The target is a phosphoglycerate mutase family protein from Pacificimonas flava.

Target sequence: MEAEIFLIRHAPHGDLGTTLTGRGDPDLTQAGRQSAETARTGLPDAFAGIFTSPLPRARQTAAILFQDQPVAVEREEALNEIDFGAWMGRTFAELDADPRWQNWNRARSSAKAPAGESMAAAQARASGFVRDAANRFPGEQIAMVSHSDIIRAILCDFLRLSLDSILNFEVAPLSLSRISAGPHGGRVLSVNERMA

Starting minibinder: MRRLIFRDDGDEYTVLVFRNRDGDYVVFFYPNYRDDDDGDRDYRAVLVYRDRDRDDDPFTVIFEYRDRDGDDRTAEVHV

A model of the two together, with the target as the first chain:
Amino acid sequence: MEAEIFLIRHAPHGDLGTTLTGRGDPDLTQAGRQSAETARTGLPDAFAGIFTSPLPRARQTAAILFQDQPVAVEREEALNEIDFGAWMGRTFAELDADPRWQNWNRARSSAKAPAGESMAAAQARASGFVRDAANRFPGEQIAMVSHSDIIRAILCDFLRLSLDSILNFEVAPLSLSRISAGPHGGRVLSVNERMA
Amino acid sequence: MRRLIFRDDGDEYTVLVFRNRDGDYVVFFYPNYRDDDDGDRDYRAVLVYRDRDRDDDPFTVIFEYRDRDGDDRTAEVHV
Repeated sequence: MEAEIFLIRHAPHGDLGTTLTGRGDPDLTQAGRQSAETARTGLPDAFAGIFTSPLPRARQTAAILFQDQPVAVEREEALNEIDFGAWMGRTFAELDADPRWQNWNRARSSAKAPAGESMAAAQARASGFVRDAANRFPGEQIAMVSHSDIIRAILCDFLRLSLDSILNFEVAPLSLSRISAGPHGGRVLSVNERMA
Repeated sequence: MRRLIFRDDGDEYTVLVFRNRDGDYVVFFYPNYRDDDDGDRDYRAVLVYRDRDRDDDPFTVIFEYRDRDGDDRTAEVHV
């Protein structure tokens, strides 16, 4: 039996749009919290497992979305944001002038953040966890709260798209993407749905 | 990747078409709602994945989706 994996991007936080937050720790905006409250009405009544990136913004999103769920939210390092190393905290204006950042956006499949993580390594850990969870919870619904590029990397893996395509489709805050996965593989059911 | 815009019965659709590592087509579908500028509601991708074993060039993708009014819709796109 295949599991259904719900990949959810955390709600908006204060730094969205100006700086590369990375593993930094901004709180959700008040509007983001309200959007998460509305979005939870579009989720199934019960998940068999609920996992989140360990970062506060993901945990805060999960706490809102799953407040009435029968199982606890578990922190999962495999769902953590990319370690952007030396780029973390810089403005996108500064990064756009950096040739290594330009290459990161153009050729993601072979790129590595300086003093940080490669996109391929982040994909491997996150996709590996999705497959492990699918094997642990056959026939069940599983929720995972994570970050934009982590979710897009998982989706590229299951679609067998190159990571060079990662910026060609969107995963919005509080969006839902779904995968059906089991011992014999998996398929992407949807990308970037609105929960409510 | 190809980006296509199709219109059917007054509705507009954005379709993203990729080729994956197996040579299969991967198709993303986004119904464009012309009077909705809210990012939370404007962007939605509905994926139809097509196994290439039976594909001839060209091919047709059929999307089933629910529009903003709650009505079930079908879009037919020639890729």

All structures and outcomes here are computed predictions, not measurements.

What does V26->Y/R44->H/A45->P do to the binder? V26 rests on target L159 and L161, R44 grazes target N192 and E193, and A45 shares a backbone hydrogen bond with target V191.

Prediction: A large loss against the start, with no reliable placement. Proline cannot donate a backbone hydrogen bond and tyrosine may crowd the leucines, but neither is tested alone.

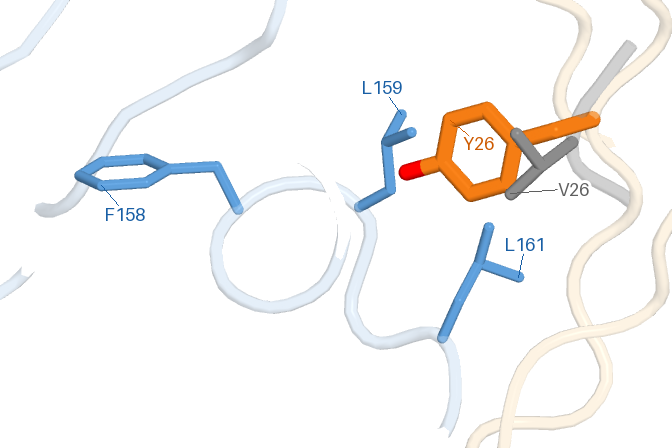
V26->Y by target F158, L159 and L161, with the old side chain gray, the new orange and the target's residues blue. These views use one predicted model apiece and draw its polar contacts as dashes; the text goes by what most predictions agree on, which may be fewer bonds.

How does M1->I/F18->Y/F28->I/R44->K fare? M1 touches target N168, F18 meets target L161, S165 and N168, F28 covers target L159, F169 and V191, and R44 is peripheral.

Prediction: It is predicted to bind far worse and finds no convincing pose. Isoleucine may be too small for the hydrophobic patch under F28.

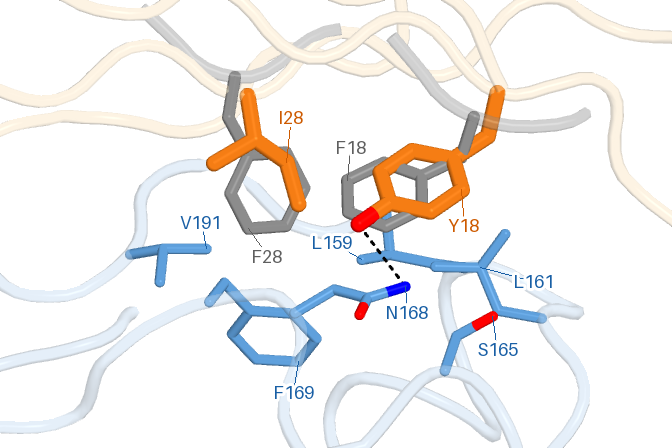
F18->Y/F28->I by target L159, L161, N168, F169 and V191.

What about N20->Y/V26->I/D40->N/A45->N? N20 hydrogen-bonds to the target's L159 backbone, V26 and A45 meet the hydrophobic patch, and D40 brushes target R194.

Prediction: A large loss, with docking uncertain. Tyrosine probably cannot reproduce the short asparagine's bond.

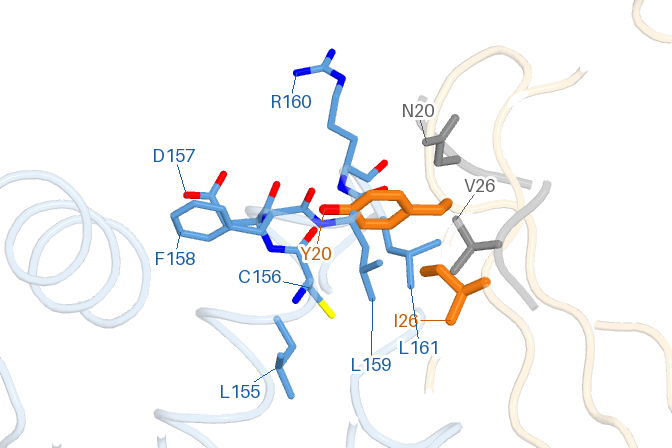
N20->Y/V26->I overlaid on the earlier pose, by target L159, R160 and L161.

What follows from R19->Y/V26->M/F28->M/L47->F? R19 grazes target L161, V26 and F28 share target L159, and L47 touches target V188.

Prediction: This mutant is predicted to bind much worse, without a dependable pose. Reshaping several hydrophobic contacts together may spoil the sheet's fit.

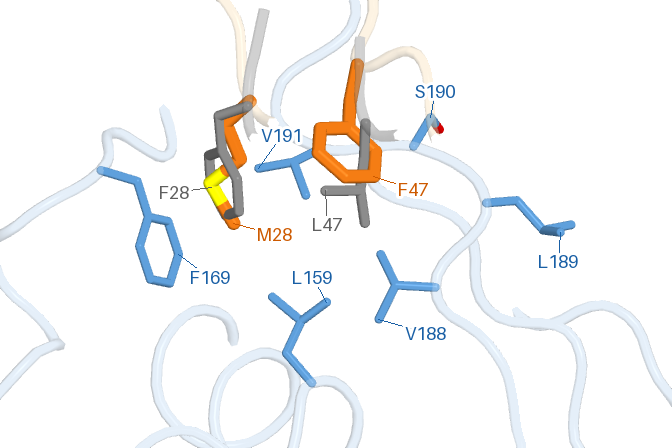
F28->M/L47->F by target L159, F169, V188 and V191.

How does F6->Y/F18->M/Y49->F/F59->R compare? Only F18, on strand 2, makes steady contacts, with target L161, S165 and N168.

Prediction: A gain, making this the current lead. M18 keeps target L161 and N168 but releases S165, while the other three still make no steady contact. Flexible methionine may fit more easily, or the others may help the fold; the contacts do not settle it.

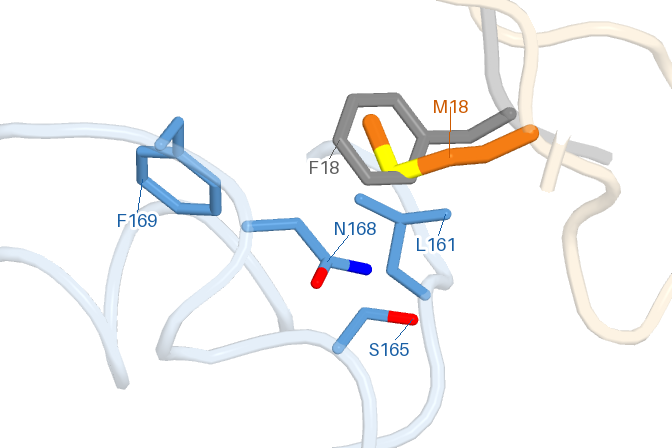
F18->M by target L161, S165, N168 and F169.

What does M1->H/M18->F/N20->D/T60->P do to the current lead? M1 and M18 touch target N168, N20 bonds to target L159, and T60 has no steady partner.

Prediction: A large loss. H1 hydrogen-bonds to target N168 and F18 regains target S165, but D20 loses target L159 and L161, and binder D22 stops packing against target R160. Aspartate lacks asparagine's side-chain hydrogen-bond donor, which may explain the missing bond.

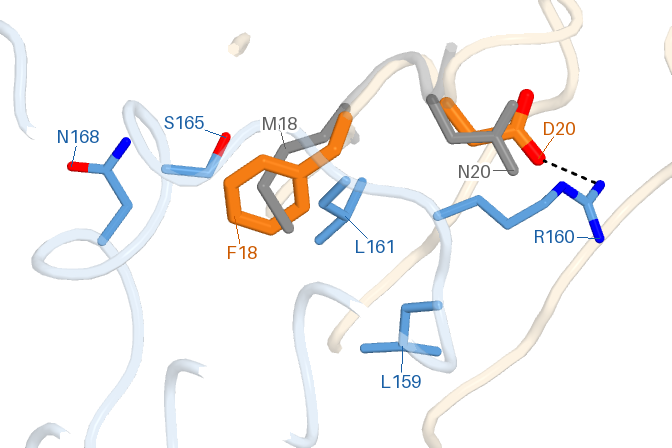
M18->F/N20->D by target L159, R160, L161, S165 and N168.

And N20->R/F28->E/R41->T? N20 and F28 both contact target L159, while loop residue R41 forms a salt bridge with target E170 and backbone hydrogen bonds to target E170 and N192.

Prediction: It is predicted to bind far worse, and its placement is unresolved. Burying glutamate in the hydrophobic patch is a likely cost.

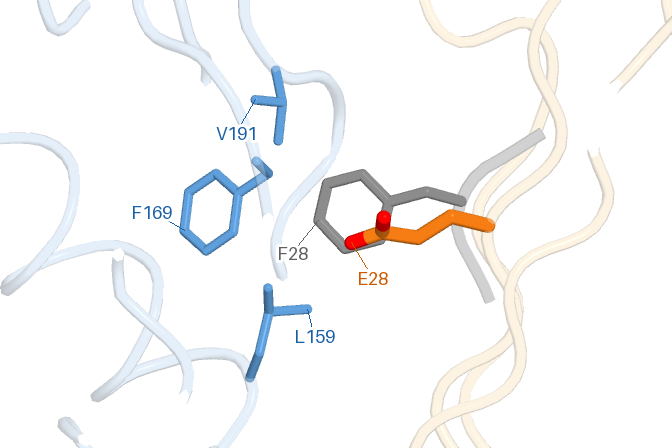
F28->E overlaid on the earlier pose, by target L159, F169 and V191.

What happens with M1->Y/F28->I/R41->D? M1 meets target N168, F28 spans the hydrophobic patch, and R41 pairs with target E170.

Prediction: A large loss, and the binder shifts. Y1 keeps target N168, I28 retains only target F169, and D41 merely grazes target R194. Binder L16 picks up target F169, while binder Y43 loses target F169, E170 and V191. Reduced coverage and repulsion from target E170 could both contribute.

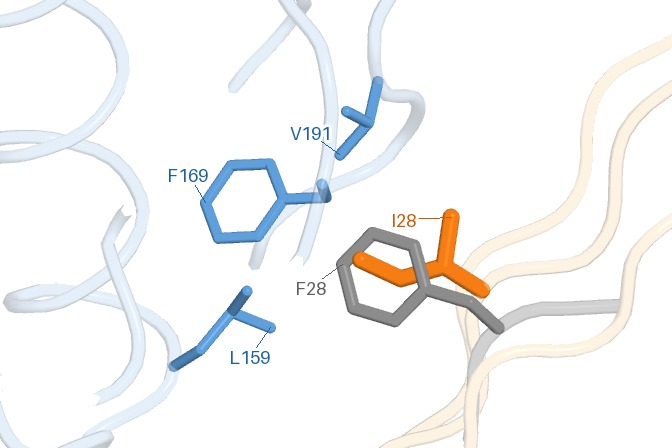
F28->I by target L159, F169 and V191.

How does R21->W/R41->L/Y43->I fare? R21 shares a backbone bond with target R160 despite their like charges, and R41 pairs with target E170. Y43 bonds to that glutamate's backbone and lies against target F169, V191 and N192.

Prediction: It is predicted to bind worse. W21 keeps the backbone bond and adds target S162, and binder V46 reaches target S190, but L41 and I43 have no steady contacts. Releasing that loop probably outweighs the additions.

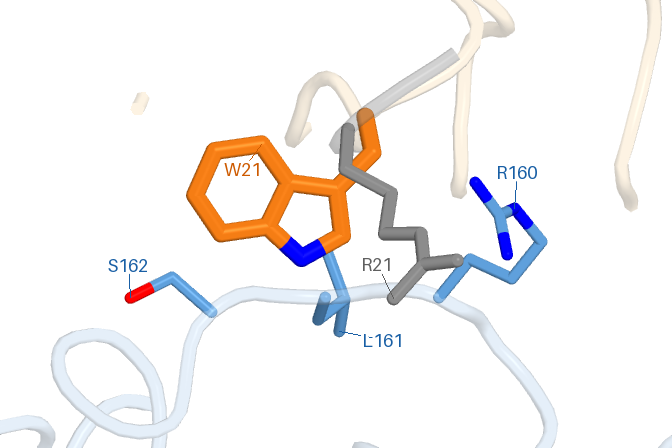
R21->W by target R160, L161 and S162.

What about M1->H/N20->Y/V48->Y? M1 touches target N168, N20 bonds to target L159, and V48 skims that same leucine.

Prediction: A large loss, with no trustworthy pose. A bulky ring replacing N20 is again a plausible cause.

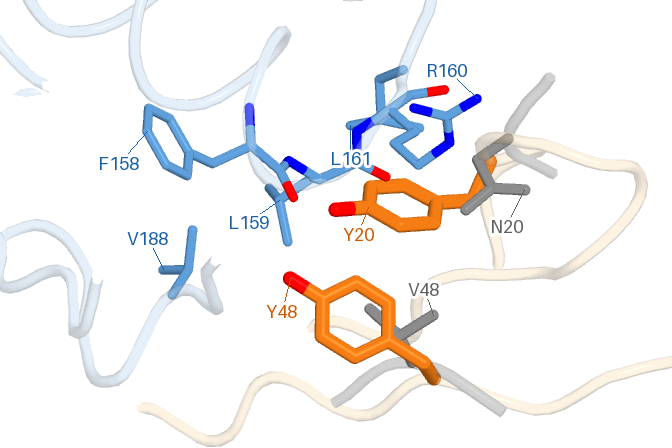
N20->Y/V48->Y overlaid on the earlier pose, by target L159, R160, L161 and V188.

What comes of M1->N/D37->R/R41->I? M1 rests on target N168, loop residue D37 has no steady partner, and R41 engages target E170 and N192.

Prediction: This mutant is predicted to bind better and becomes the current lead. R37 hydrogen-bonds to the target's N192 backbone and lies against target R194. I41 gives up the salt bridge but still touches target E170 and bonds through its backbone to target N192, while N1 hardly reaches target N168. Arginine's long reach may supply an anchor that offsets the lost contacts, though no mutant isolates it.

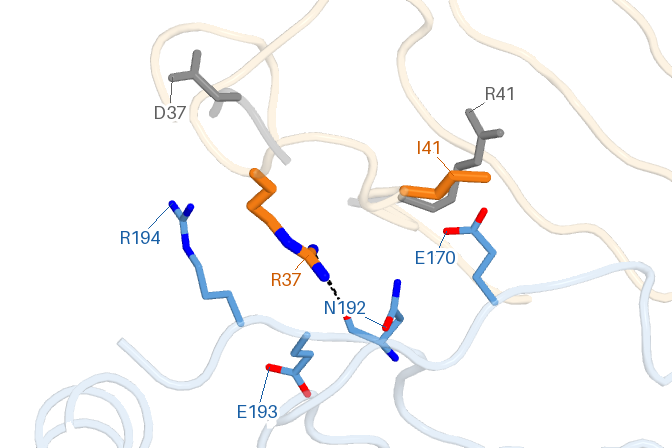
D37->R/R41->I by target E170, N192, E193 and R194.

How does R21->D/V26->L/R37->Y/V48->Y compare? R21 lies against target R160, V26 meets target L159 and L161, R37 holds target N192 and R194, and V48 skims target L159.

Prediction: A large loss, with a shifted pose. D21 keeps only its backbone bond, L26 retains both leucines, Y37 grazes target R194, and Y48 has no steady contact. Binder N20 and F28 lose target L161 and V191, respectively. Opposite charge near target R160 apparently cannot make up for the lost packing.

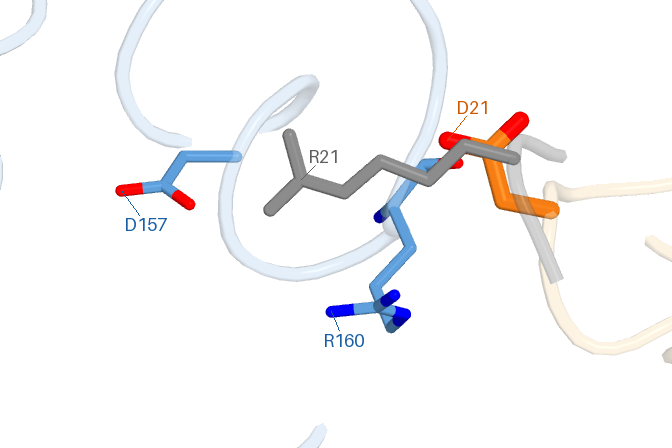
R21->D by target D157 and R160.

And N1->F/R21->D/V26->Y/F28->I? N1 brushes target N168, R21 meets target R160, and V26 and F28 cover the hydrophobic patch from strand 3.

Prediction: It is predicted to bind much worse, with no clear docking. Enlarging one strand residue while shrinking the other may leave an uneven face.

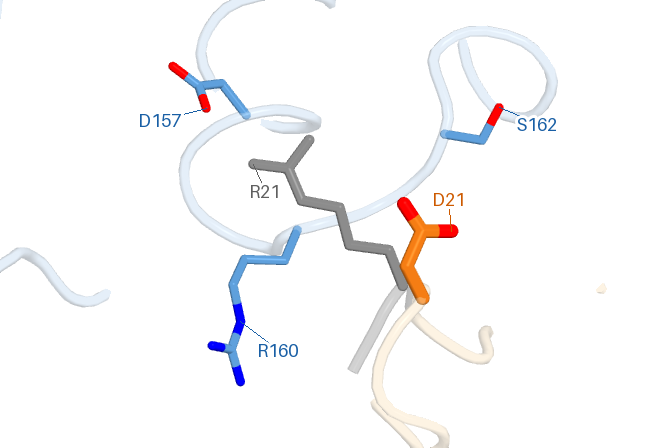
R21->D by target D157, R160 and S162.

What does N20->Q/D22->L/V26->G do? N20 bonds to target L159, D22 forms a salt bridge with target R160, and V26 covers target L159 and L161.

Prediction: A large loss, and no reliable pose emerges. Leucine cannot form the salt bridge, glycine offers no side chain, and glutamine may overreach; any of these could matter.

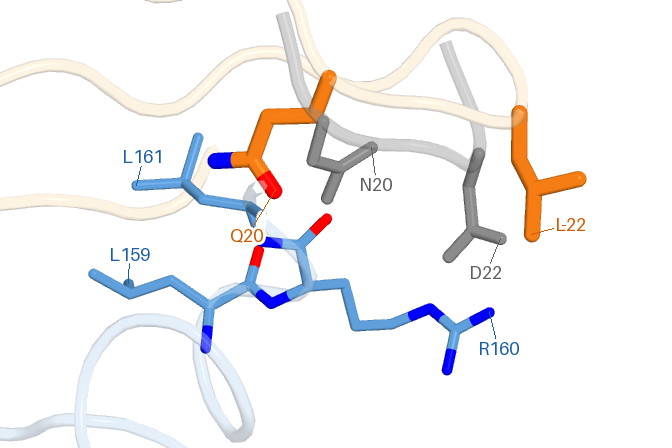
N20->Q/D22->L overlaid on the earlier pose, by target L159, R160 and L161.

What about N1->H/D8->Y/R37->D/T60->P? N1 grazes target N168, R37 holds target N192 and R194, and D8 and T60 lack steady partners.

Prediction: A loss. H1 gains a hydrogen bond to target N168, but Y8, D37 and P60 make no lasting contact. The new bond seems not to replace the arginine's anchor, and proline may also disturb strand 5.

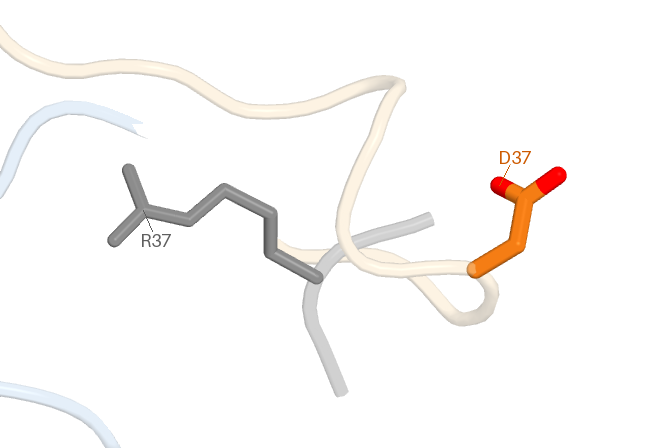
R37->D, with the old binder overlaid on the new pose.

How does M18->T/R21->S/V46->M fare? M18 touches target L161 and N168, R21 meets target R160, and V46, on strand 4, rests on target V191.

Prediction: It is predicted to bind far worse. T18 only brushes target L161, S21 keeps just its backbone bond, and M46 disengages. As the binder shifts, target L161 trades binder N20 for F28, R37 loses its hydrogen bond, and I41 leaves target E170. The shorter side chains at 18 and 21 probably offer too little packing.

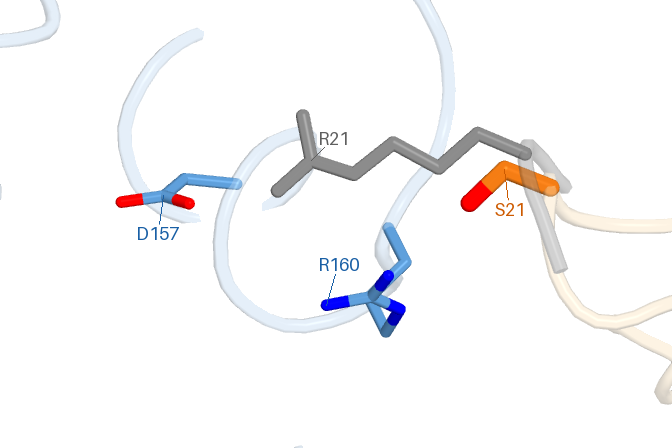
R21->S by target D157 and R160.

What follows from R37->Q/G39->H/V46->Y? R37 holds target N192 and R194, G39 has no steady partner, and V46 touches target V191.

Prediction: A loss, with none of the new residues in steady contact. The binder moves, bringing A45 onto target V191 and L47 onto target L159 and V188, but I41 and Y43 lose their hydrogen bonds. Extra strand packing seems a poor substitute for the loop's grip.

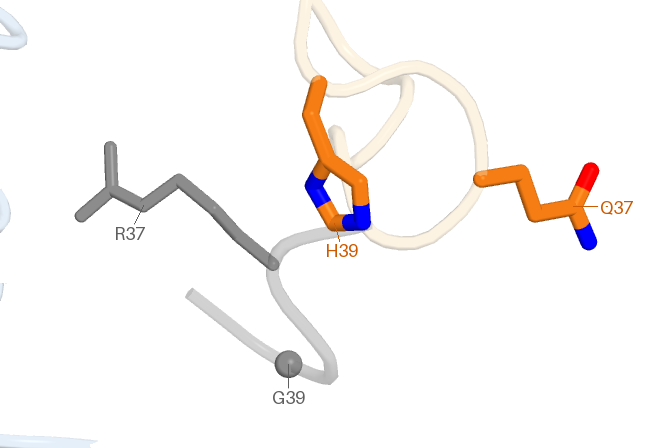
R37->Q/G39->H, with the old binder overlaid on the new pose.

What happens with R37->D/I41->D/V46->I/T74->R? R37 and I41 bond to target N192, I41 also touches target E170, V46 meets target V191, and T74 lacks a steady partner.

Prediction: A large loss. Both aspartates only graze target R194, and I46 and R74 make no steady contact. In the shifted pose, binder R3 bonds to the target's N168 backbone, but Y43 loses target F169, E170 and V191. Target E170 may repel the more acidic loop.

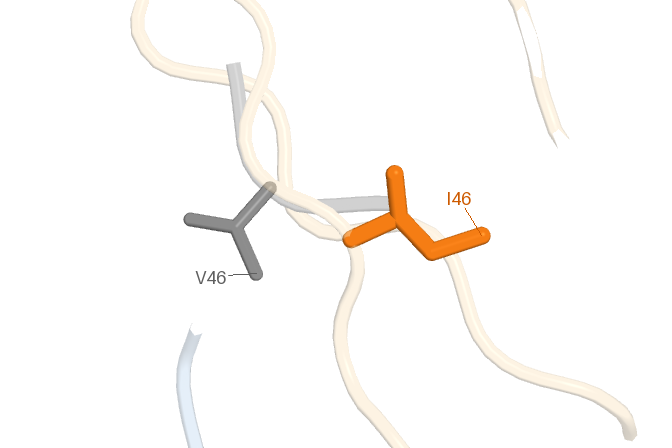
V46->I, with the old binder overlaid on the new pose.

The best design overall carries M1->N/F6->Y/F18->M/D37->R/R41->I/Y49->F/F59->R and is predicted to bind far better than the start, with a confidently modelled interface.

Final sequence: NRRLIYRDDGDEYTVLVMRNRDGDYVVFFYPNYRDDRDGDIDYRAVLVFRDRDRDDDPRTVIFEYRDRDGDDRTAEVHV

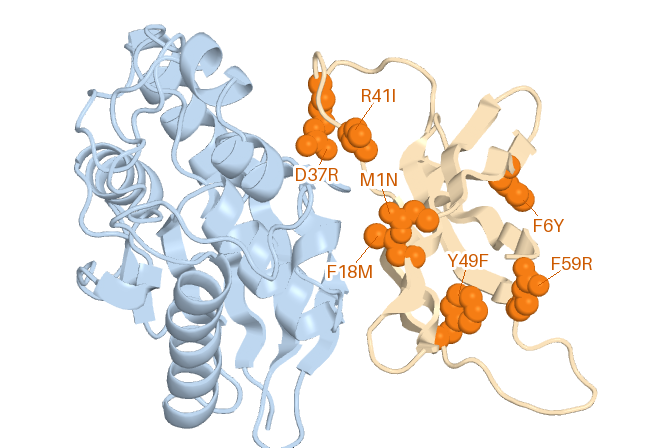
The final complex, with the target pale blue, the binder pale orange and side chains that differ from the start as orange spheres.

What does this target want from a binder? The predictions favor a fitted hydrophobic face over target L159, L161, F169 and V191: aromatic F28, compact V26 and V46, and methionine or possibly phenylalanine at 18. On one side, they favor binder N20's short amide against the target's L159 backbone, with long R21 and acidic D22 at target R160. On the other, they favor R37, I41 and Y43, which combine packing with hydrogen bonds around target E170 and N192, while binder D36 pairs with target R194.

Mutants that replace N20, V26, F28 or R37, shorten R21, enlarge V46 or put an acid at 41 are all predicted to bind worse. Since the changes always come in groups, these preferences for single positions remain inferences.